Mutations in a minibinder designed against ClpS

A glutamate near the start of a helix marks the site on the ATP-dependent Clp protease adapter protein ClpS where a loop and a tyrosine of the starting design converge. Elsewhere, this 63-residue minibinder lays a strand along an extended segment near the target's N terminus. All structures are computer models, and every effect on binding is a prediction drawn from them, not a measurement.

Target sequence: MHRDLHMMSDRSEDDGDTSILTATKPKTKRPPLYKVLLLNDDFTPMEFVVHVLERFFGLNHAQAFEIMLTVHKKGVAVVGVFSHEIAETKVAQVMDFARRHQHPLQCTMEKEE

Starting binder sequence: MSFLYILVSREVAKEIEEIENLKEEYYWIVFPKKGKPGEPEFVESDKPFTVEQVKEIIKEALQ

Co-folded model of the target and the binder:
Amino acid sequence: MHRDLHMMSDRSEDDGDTSILTATKPKTKRPPLYKVLLLNDDFTPMEFVVHVLERFFGLNHAQAFEIMLTVHKKGVAVVGVFSHEIAETKVAQVMDFARRHQHPLQCTMEKEE
Amino acid sequence: MSFLYILVSREVAKEIEEIENLKEEYYWIVFPKKGKPGEPEFVESDKPFTVEQVKEIIKEALQ
Repeated sequence: MHRDLHMMSDRSEDDGDTSILTATKPKTKRPPLYKVLLLNDDFTPMEFVVHVLERFFGLNHAQAFEIMLTVHKKGVAVVGVFSHEIAETKVAQVMDFARRHQHPLQCTMEKEE
Repeated sequence: MSFLYILVSREVAKEIEEIENLKEEYYWIVFPKKGKPGEPEFVESDKPFTVEQVKEIIKEALQ
């Protein structure tokens, strides 16, 4: 077993530290992906939406603010893309977090085709 | 906005996404990156990334 298996296929000299295999199409068989969507409502504070985006979707503040504005202006925005199980968990986490803070924020998911 | 897709093991996905229970062997984790909109990048390895490696990839993508 190669415990420190190197992540290189395109060849470089970066061996054992950080390896990045970048492509425009994945070569590994991938499961179907799901978009996670956030929906606008008139009651959830904008600051809460930004916080949700930062906490659960790994966005920095500027990115989260822009997506919050998209939700506000267009009624819906894609906030992340995940494997089925991760998407389900993210939706549940956001919904639970919002309800615990007494906000009606809605989060859904749909299969990416 | 451009997106970076990283293929990671279950154990790495649990740590990065802070999820306790996951059933699949591998997951795509998605992050925004700097770059022109609509041009996704997919990052894979024949060997599982460690948490440290994924964090470094994300750090580079956010710069």

Each variant is made from the working design, the best binder up to that point, and all mutations are in the binder.

(1) Y27L and L62A are made together. Y27, on the binder's second strand, hydrogen-bonds to target E85 and lies against E85 and I86, while L62 in the second helix grazes target Q63. The variant is predicted to bind worse, has no reliable placement on the target, and is dropped. Losing the tyrosine's ring and hydroxyl is a plausible cause, though L62A may contribute.

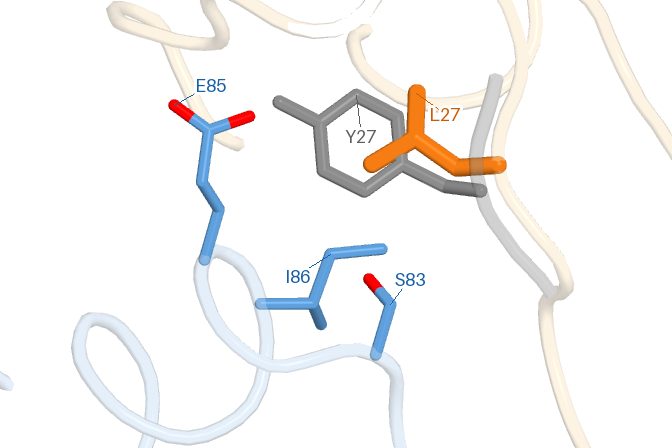
Y27L beside target S83, E85 and I86, with the old side chain in gray, the new one in orange and target residues in blue. Dashes in these pictures mark polar contacts in a single prediction; some don't hold up in repeat predictions, and the text doesn't count them.

(2) I19S replaces a loop residue resting on target I86 and T89. E44G alters a third-strand residue that pairs with the backbone of target L21 and hydrogen-bonds to target K27 and T28. Predicted affinity is lower, and the starting design stays. No clear binding mode emerges. Serine may give up useful nonpolar contact, or glycine may loosen the strand.

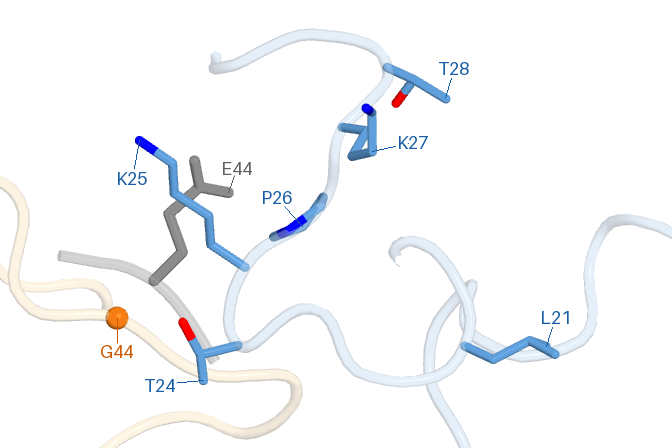
E44G with target L21 and the stretch from T24 to T28.

(3) L7S, L22N and W28T put small polar side chains where L7 meets target T28, L22 meets target E85, and W28 meets target P26 and P31. The modelled interface deteriorates, so none is kept. The binder's position becomes uncertain, perhaps because so much hydrophobic surface is removed at once.

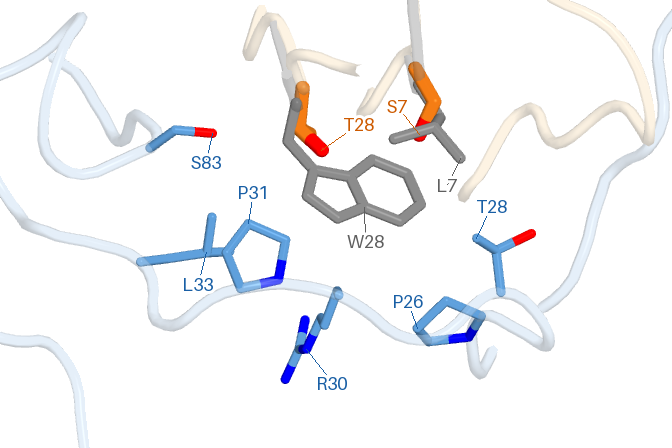
W28T and L7S laid onto the earlier design's pose, near target P26, T28, P31 and L33.

(4) L7K, V30G and V43I change one residue in each binder strand. L7 contacts target T28, V30 sits against target V81, and V43 brushes target I20, L21 and T22. This variant is predicted to bind far better and becomes the working design. G30 forms a backbone hydrogen bond with target V81, I43 rests on target T22, and K7 only skims target T28. Binder W28 gains a backbone bond to target S83, Y5 a hydrogen bond to target E112, and F3 contact with target V78, while K23 stops packing against target E85. Removing the valine side chain may let the second strand approach closely enough to pair with the target, but no mutation is tested separately.

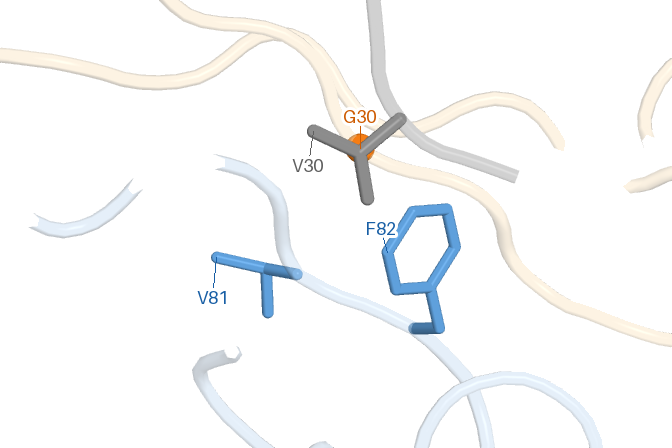
V30G next to target V81 and F82.

(5) E17L, K23E and G30P are combined. E17 in the first helix forms a salt bridge with target K90, loop residue K23 makes a backbone hydrogen bond to target E85, and G30 pairs with target V81. Predicted affinity is far lower, and the variant is discarded without a dependable bound model. Proline cannot donate a backbone hydrogen bond, leucine cannot form the salt bridge, and the new glutamate may repel target E85. Any of these could matter.

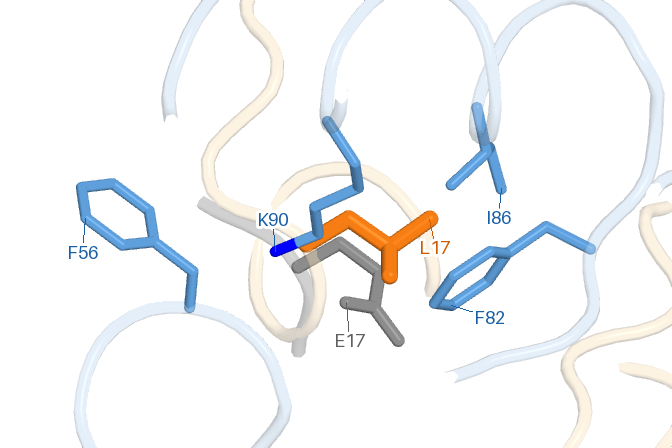
E17L superimposed on the earlier design's pose, with target F56, F82, I86 and K90.

(6) E25D shortens an acidic loop residue that has no persistent contact with the target. Predicted binding is essentially unchanged, and the working design stands. Aspartate finds no steady partner either, as might be expected of a conservative change outside the contact surface.

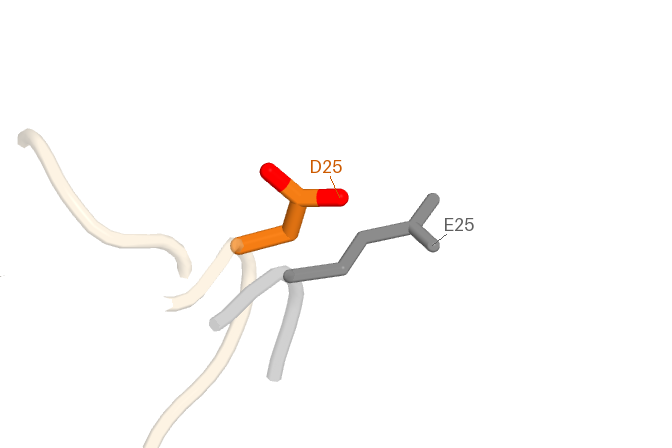
E25D, with no target residue close enough to draw.

(7) K47N and F49L lie in the loop after the third strand, where K47 has no regular partner and F49 leans on target I20. The modelled interface improves, and both mutations are carried forward. L49 keeps the contact with target I20, and N47 lightly touches target T18. Leucine may fit this spot more easily, but such small contact changes do not show which mutation helps.

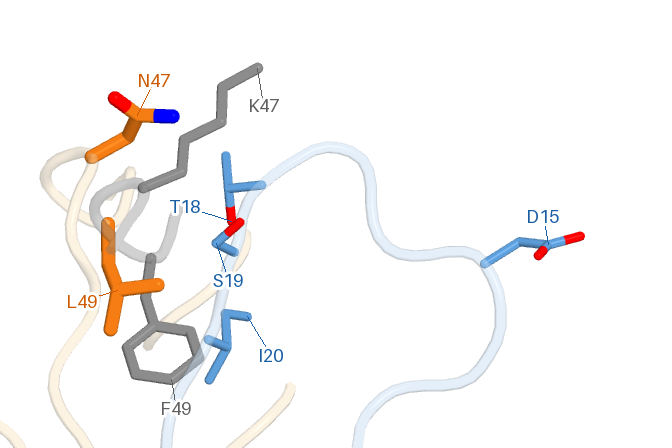
K47N and F49L near target D15, T18, S19 and I20.

(8) E24Q neutralizes a loop residue in marginal contact with target E85. Predicted affinity stays about level, so the mutation is not adopted. Q24 remains at the fringe of target E85, while the binder shifts and its F42 loses a backbone bond to target A23 and contact with target T24 and K25. Any relief of charge repulsion appears to be small or offset by these losses.

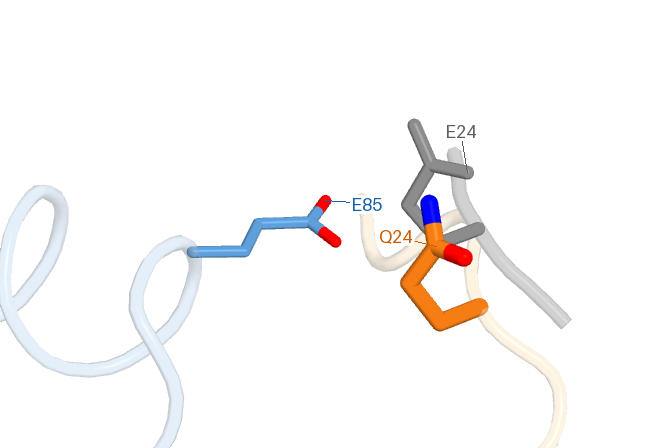
E24Q beside target E85.

(9) Y5F is paired with I19K. Y5 on the first strand lies against target L33 and V81 and hydrogen-bonds to target E112, while I19 covers target I86 and T89. The pair is predicted to bind far worse and is set aside. No trustworthy placement results. Phenylalanine lacks the bonding hydroxyl, and lysine, like serine earlier, brings polarity to a largely nonpolar contact, so either could be responsible.

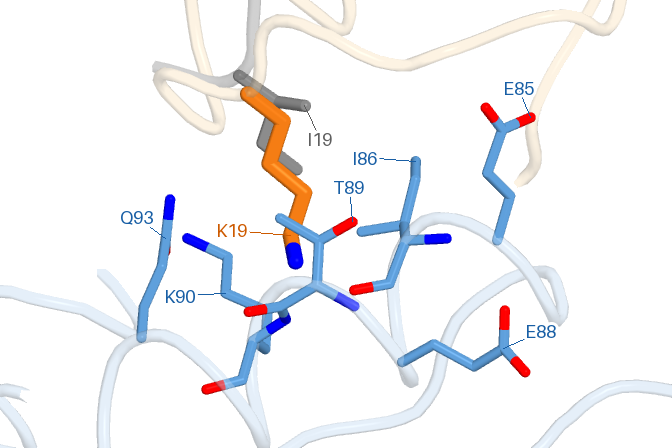
I19K laid onto the earlier design's pose, among target residues including I86, T89 and K90.

(10) P32I changes a second-strand proline that sits against target L59. The modelled interface deteriorates sharply, and proline is retained. The variant has no well-defined bound position. Because isoleucine is also nonpolar, the result suggests that proline's compact ring or its restraint on the backbone matters more than hydrophobicity alone.

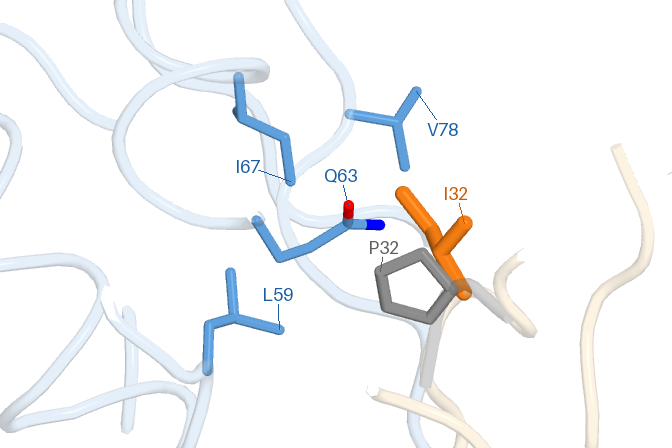
P32I overlaid on the earlier design's pose, with target L59, Q63, I67 and V78.

(11) F3L replaces a first-strand ring that spans target V78, G80 and V81. Predicted affinity is lower, and F3 stays. Of these partners, leucine reaches only V81, although binder D46 gains a backbone bond to target S19. The broad, flat ring probably covers this stretch of target strand better than a branched side chain can.

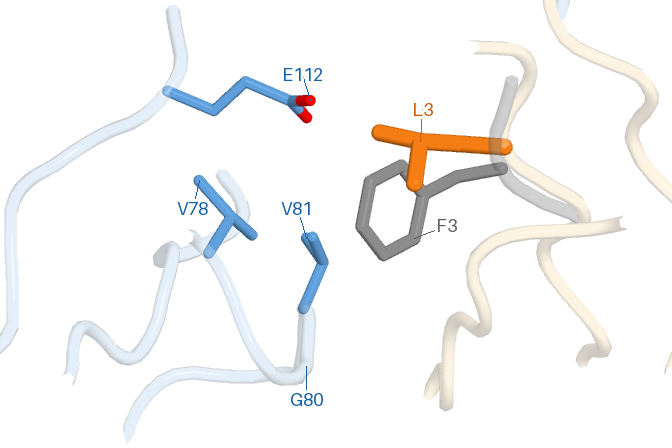
F3L with target V78, G80, V81 and E112.

(12) E18F, E24Q and L49E all fall in loops. E18 forms a salt bridge with target R55, E24 grazes target E85, and L49 contacts target I20. The variant is predicted to bind far worse and is not kept. Its contacts cannot be assigned with confidence. Since E24Q alone makes little difference, the likelier causes are the lost salt bridge, the new charge beside target I20, or both.

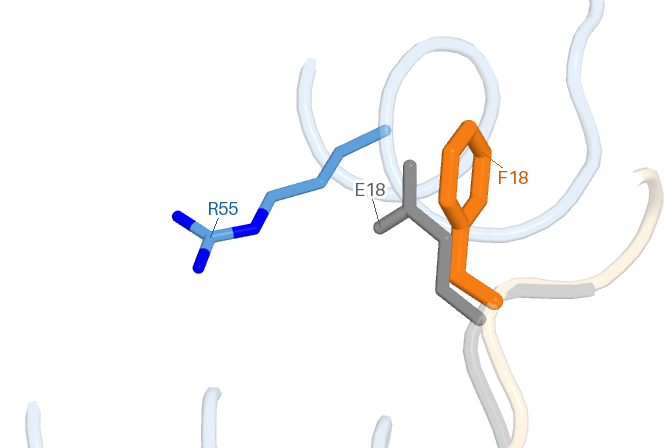
E18F near target R55.

(13) L22F enlarges a loop residue lying against target E85, and E41V changes a third-strand residue that just reaches target A23. Predicted affinity falls steeply, leaving the working design in place. No convincing complex is found. The ring might crowd the loop against the target helix, but its effect cannot be separated from that of E41V.

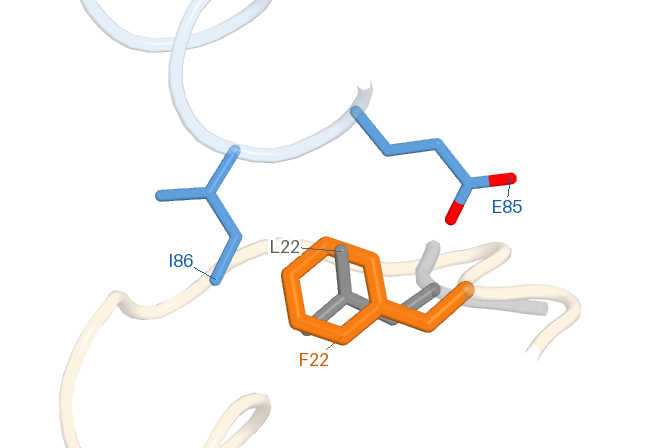
L22F beside target E85 and I86.

(14) Y27S removes the ring that contacts target S83, E85 and I86 and whose hydroxyl can bond to E85. With this single mutation the design is predicted to bind far worse, so tyrosine remains. S27 touches only target I86. Binder E24 gains a backbone hydrogen bond to target E85, but the third strand loses contacts with target I20, L21 and T24. Tyrosine seems to anchor the binder by combining a broad surface with a far-reaching hydroxyl, which neither serine nor the earlier leucine can do.

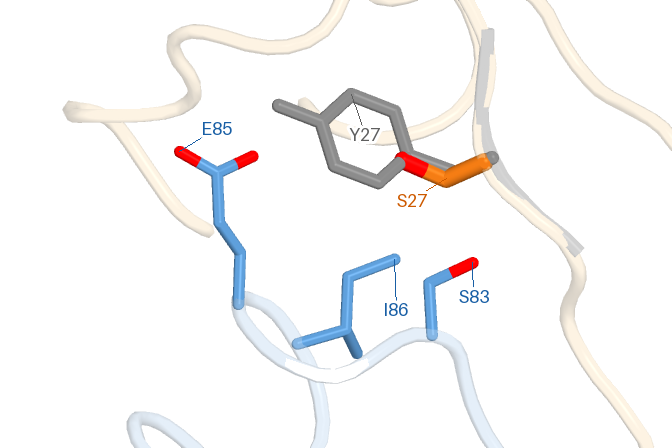
Y27S with target S83, E85 and I86.

(15) Q53N shortens a second-helix residue that has no stable target contact in the working design. The modelled interface deteriorates, and the mutation is dropped. N53 also lacks a partner, and binder F42 loses contact with target P26. Local contacts do not explain the result, though asparagine's weaker preference for helices may play a part.

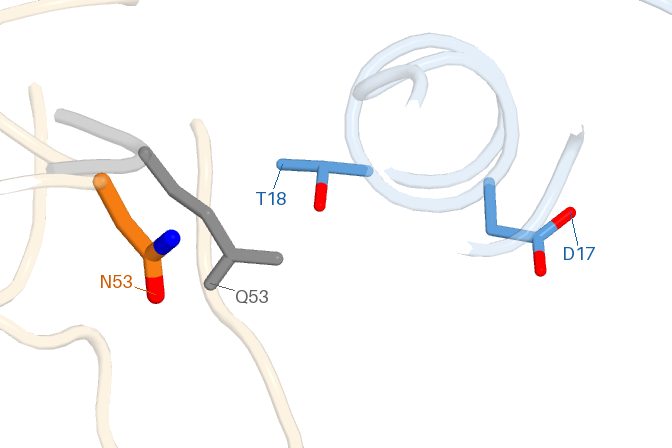
Q53N with target D17 and T18.

(16) G38L adds a side chain in the loop between the second and third strands, where glycine makes no lasting contact with the target. Predicted affinity is higher, and the mutation joins the working design. L38 has no steady partner either, so the contacts leave the gain unexplained. A less flexible loop is one possibility.

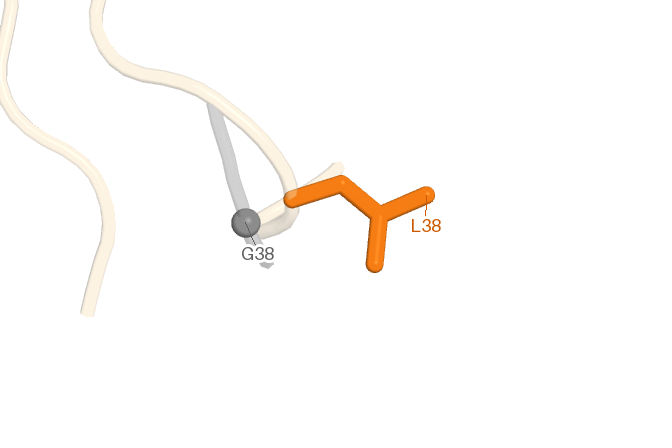
G38L, with no target residue within drawing range.

(17) E44D shortens the residue that pairs with the backbone of target L21, lies against target K27, and hydrogen-bonds to target T28 and the K27 backbone. The variant is predicted to bind about equally well, and E44 is kept. D44 holds no steady contact, and binder F42 loses its backbone bond to target A23 and its contact with target T24 and K25. This part of the interface apparently tolerates some loosening.

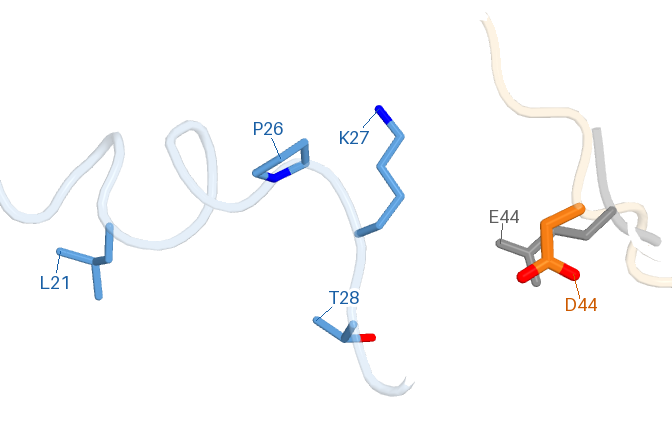
E44D near target L21, P26, K27 and T28.

(18) Y5G, E41Y and F42W are introduced together. Y5 engages target L33, V81 and E112, and E41 brushes target A23. F42 pairs with the backbone of target A23 and lies along target T24, K25, P26 and R30. The modelled interface deteriorates greatly, and all three are discarded. G5 and Y41 have no stable contacts, and W42 moves onto target L33 as the binder shifts. Binder K23 gains packing against target E85, but E44 and S45 lose their links to target L21 and I20. Tryptophan may be drawn toward the space left by Y5, pulling the third strand out of line.

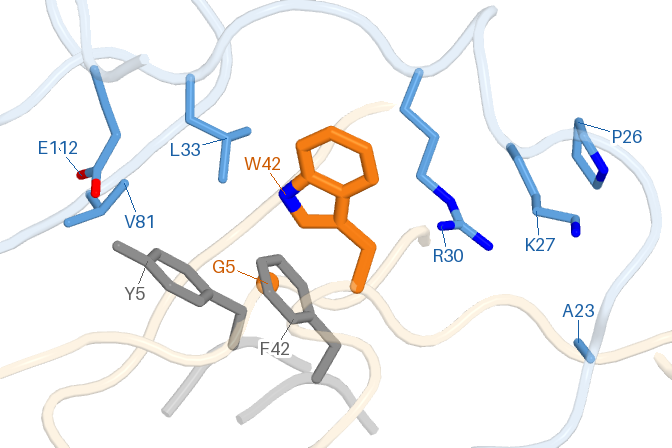
F42W and Y5G among target residues including A23, P26, L33, V81 and E112.

(19) P40I replaces the loop proline just before the third strand, which lightly touches target A23 and T24. Predicted affinity is far lower, and P40 stays. I40 makes only glancing contact with target E112. Such slight contacts hardly account for so large an effect, and the proline may instead serve to shape the entry into the strand.

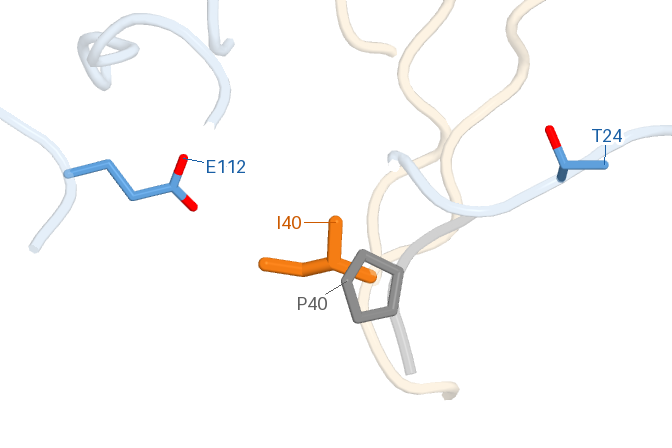
P40I with target T24 and E112.

The best design overall is variant 16, which carries L7K, V30G, G38L, V43I, K47N and F49L. It is predicted to bind far better than the starting design, and its interface is modelled with confidence.

Final binder sequence: MSFLYIKVSREVAKEIEEIENLKEEYYWIGFPKKGKPLEPEFIESDNPLTVEQVKEIIKEALQ

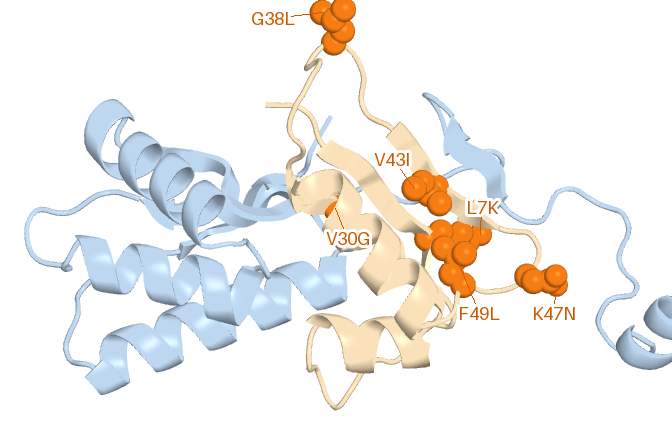
The whole final complex, with the target in pale blue, the binder in pale orange and side chains that differ from the start as orange spheres.

Against this target, the predictions favor backbone pairing supported by aromatic side chains. The clearest side-chain preferences are tyrosine at binder position 27, against target E85 and I86, phenylalanine at 3, across target V78 to V81, and proline at 32 and 40. Leucine is preferred to glycine at 38, despite making no steady contact.

Other preferences rest on combined mutations and are less certain. On the second strand, the models favor glycine at 30, pairing with target V81, and tryptophan at 28, pairing with target S83 and covering target P31 and L33. They also favor tyrosine at 5 for target E112, glutamate at 17 for target K90, and aliphatic residues at 19, 22 and 49 for target I86, E85 and I20, respectively. Binder F42 and E44 pair with the target's extended N-terminal segment, although some of their contacts can be lost at little predicted cost.

The predictions argue against shrinking the rings at 3 and 27, exchanging either proline for isoleucine, or placing asparagine at 53. More tentatively, they disfavor proline at 30 and polar or charged side chains at 19 and 49, where the target presents nonpolar surface.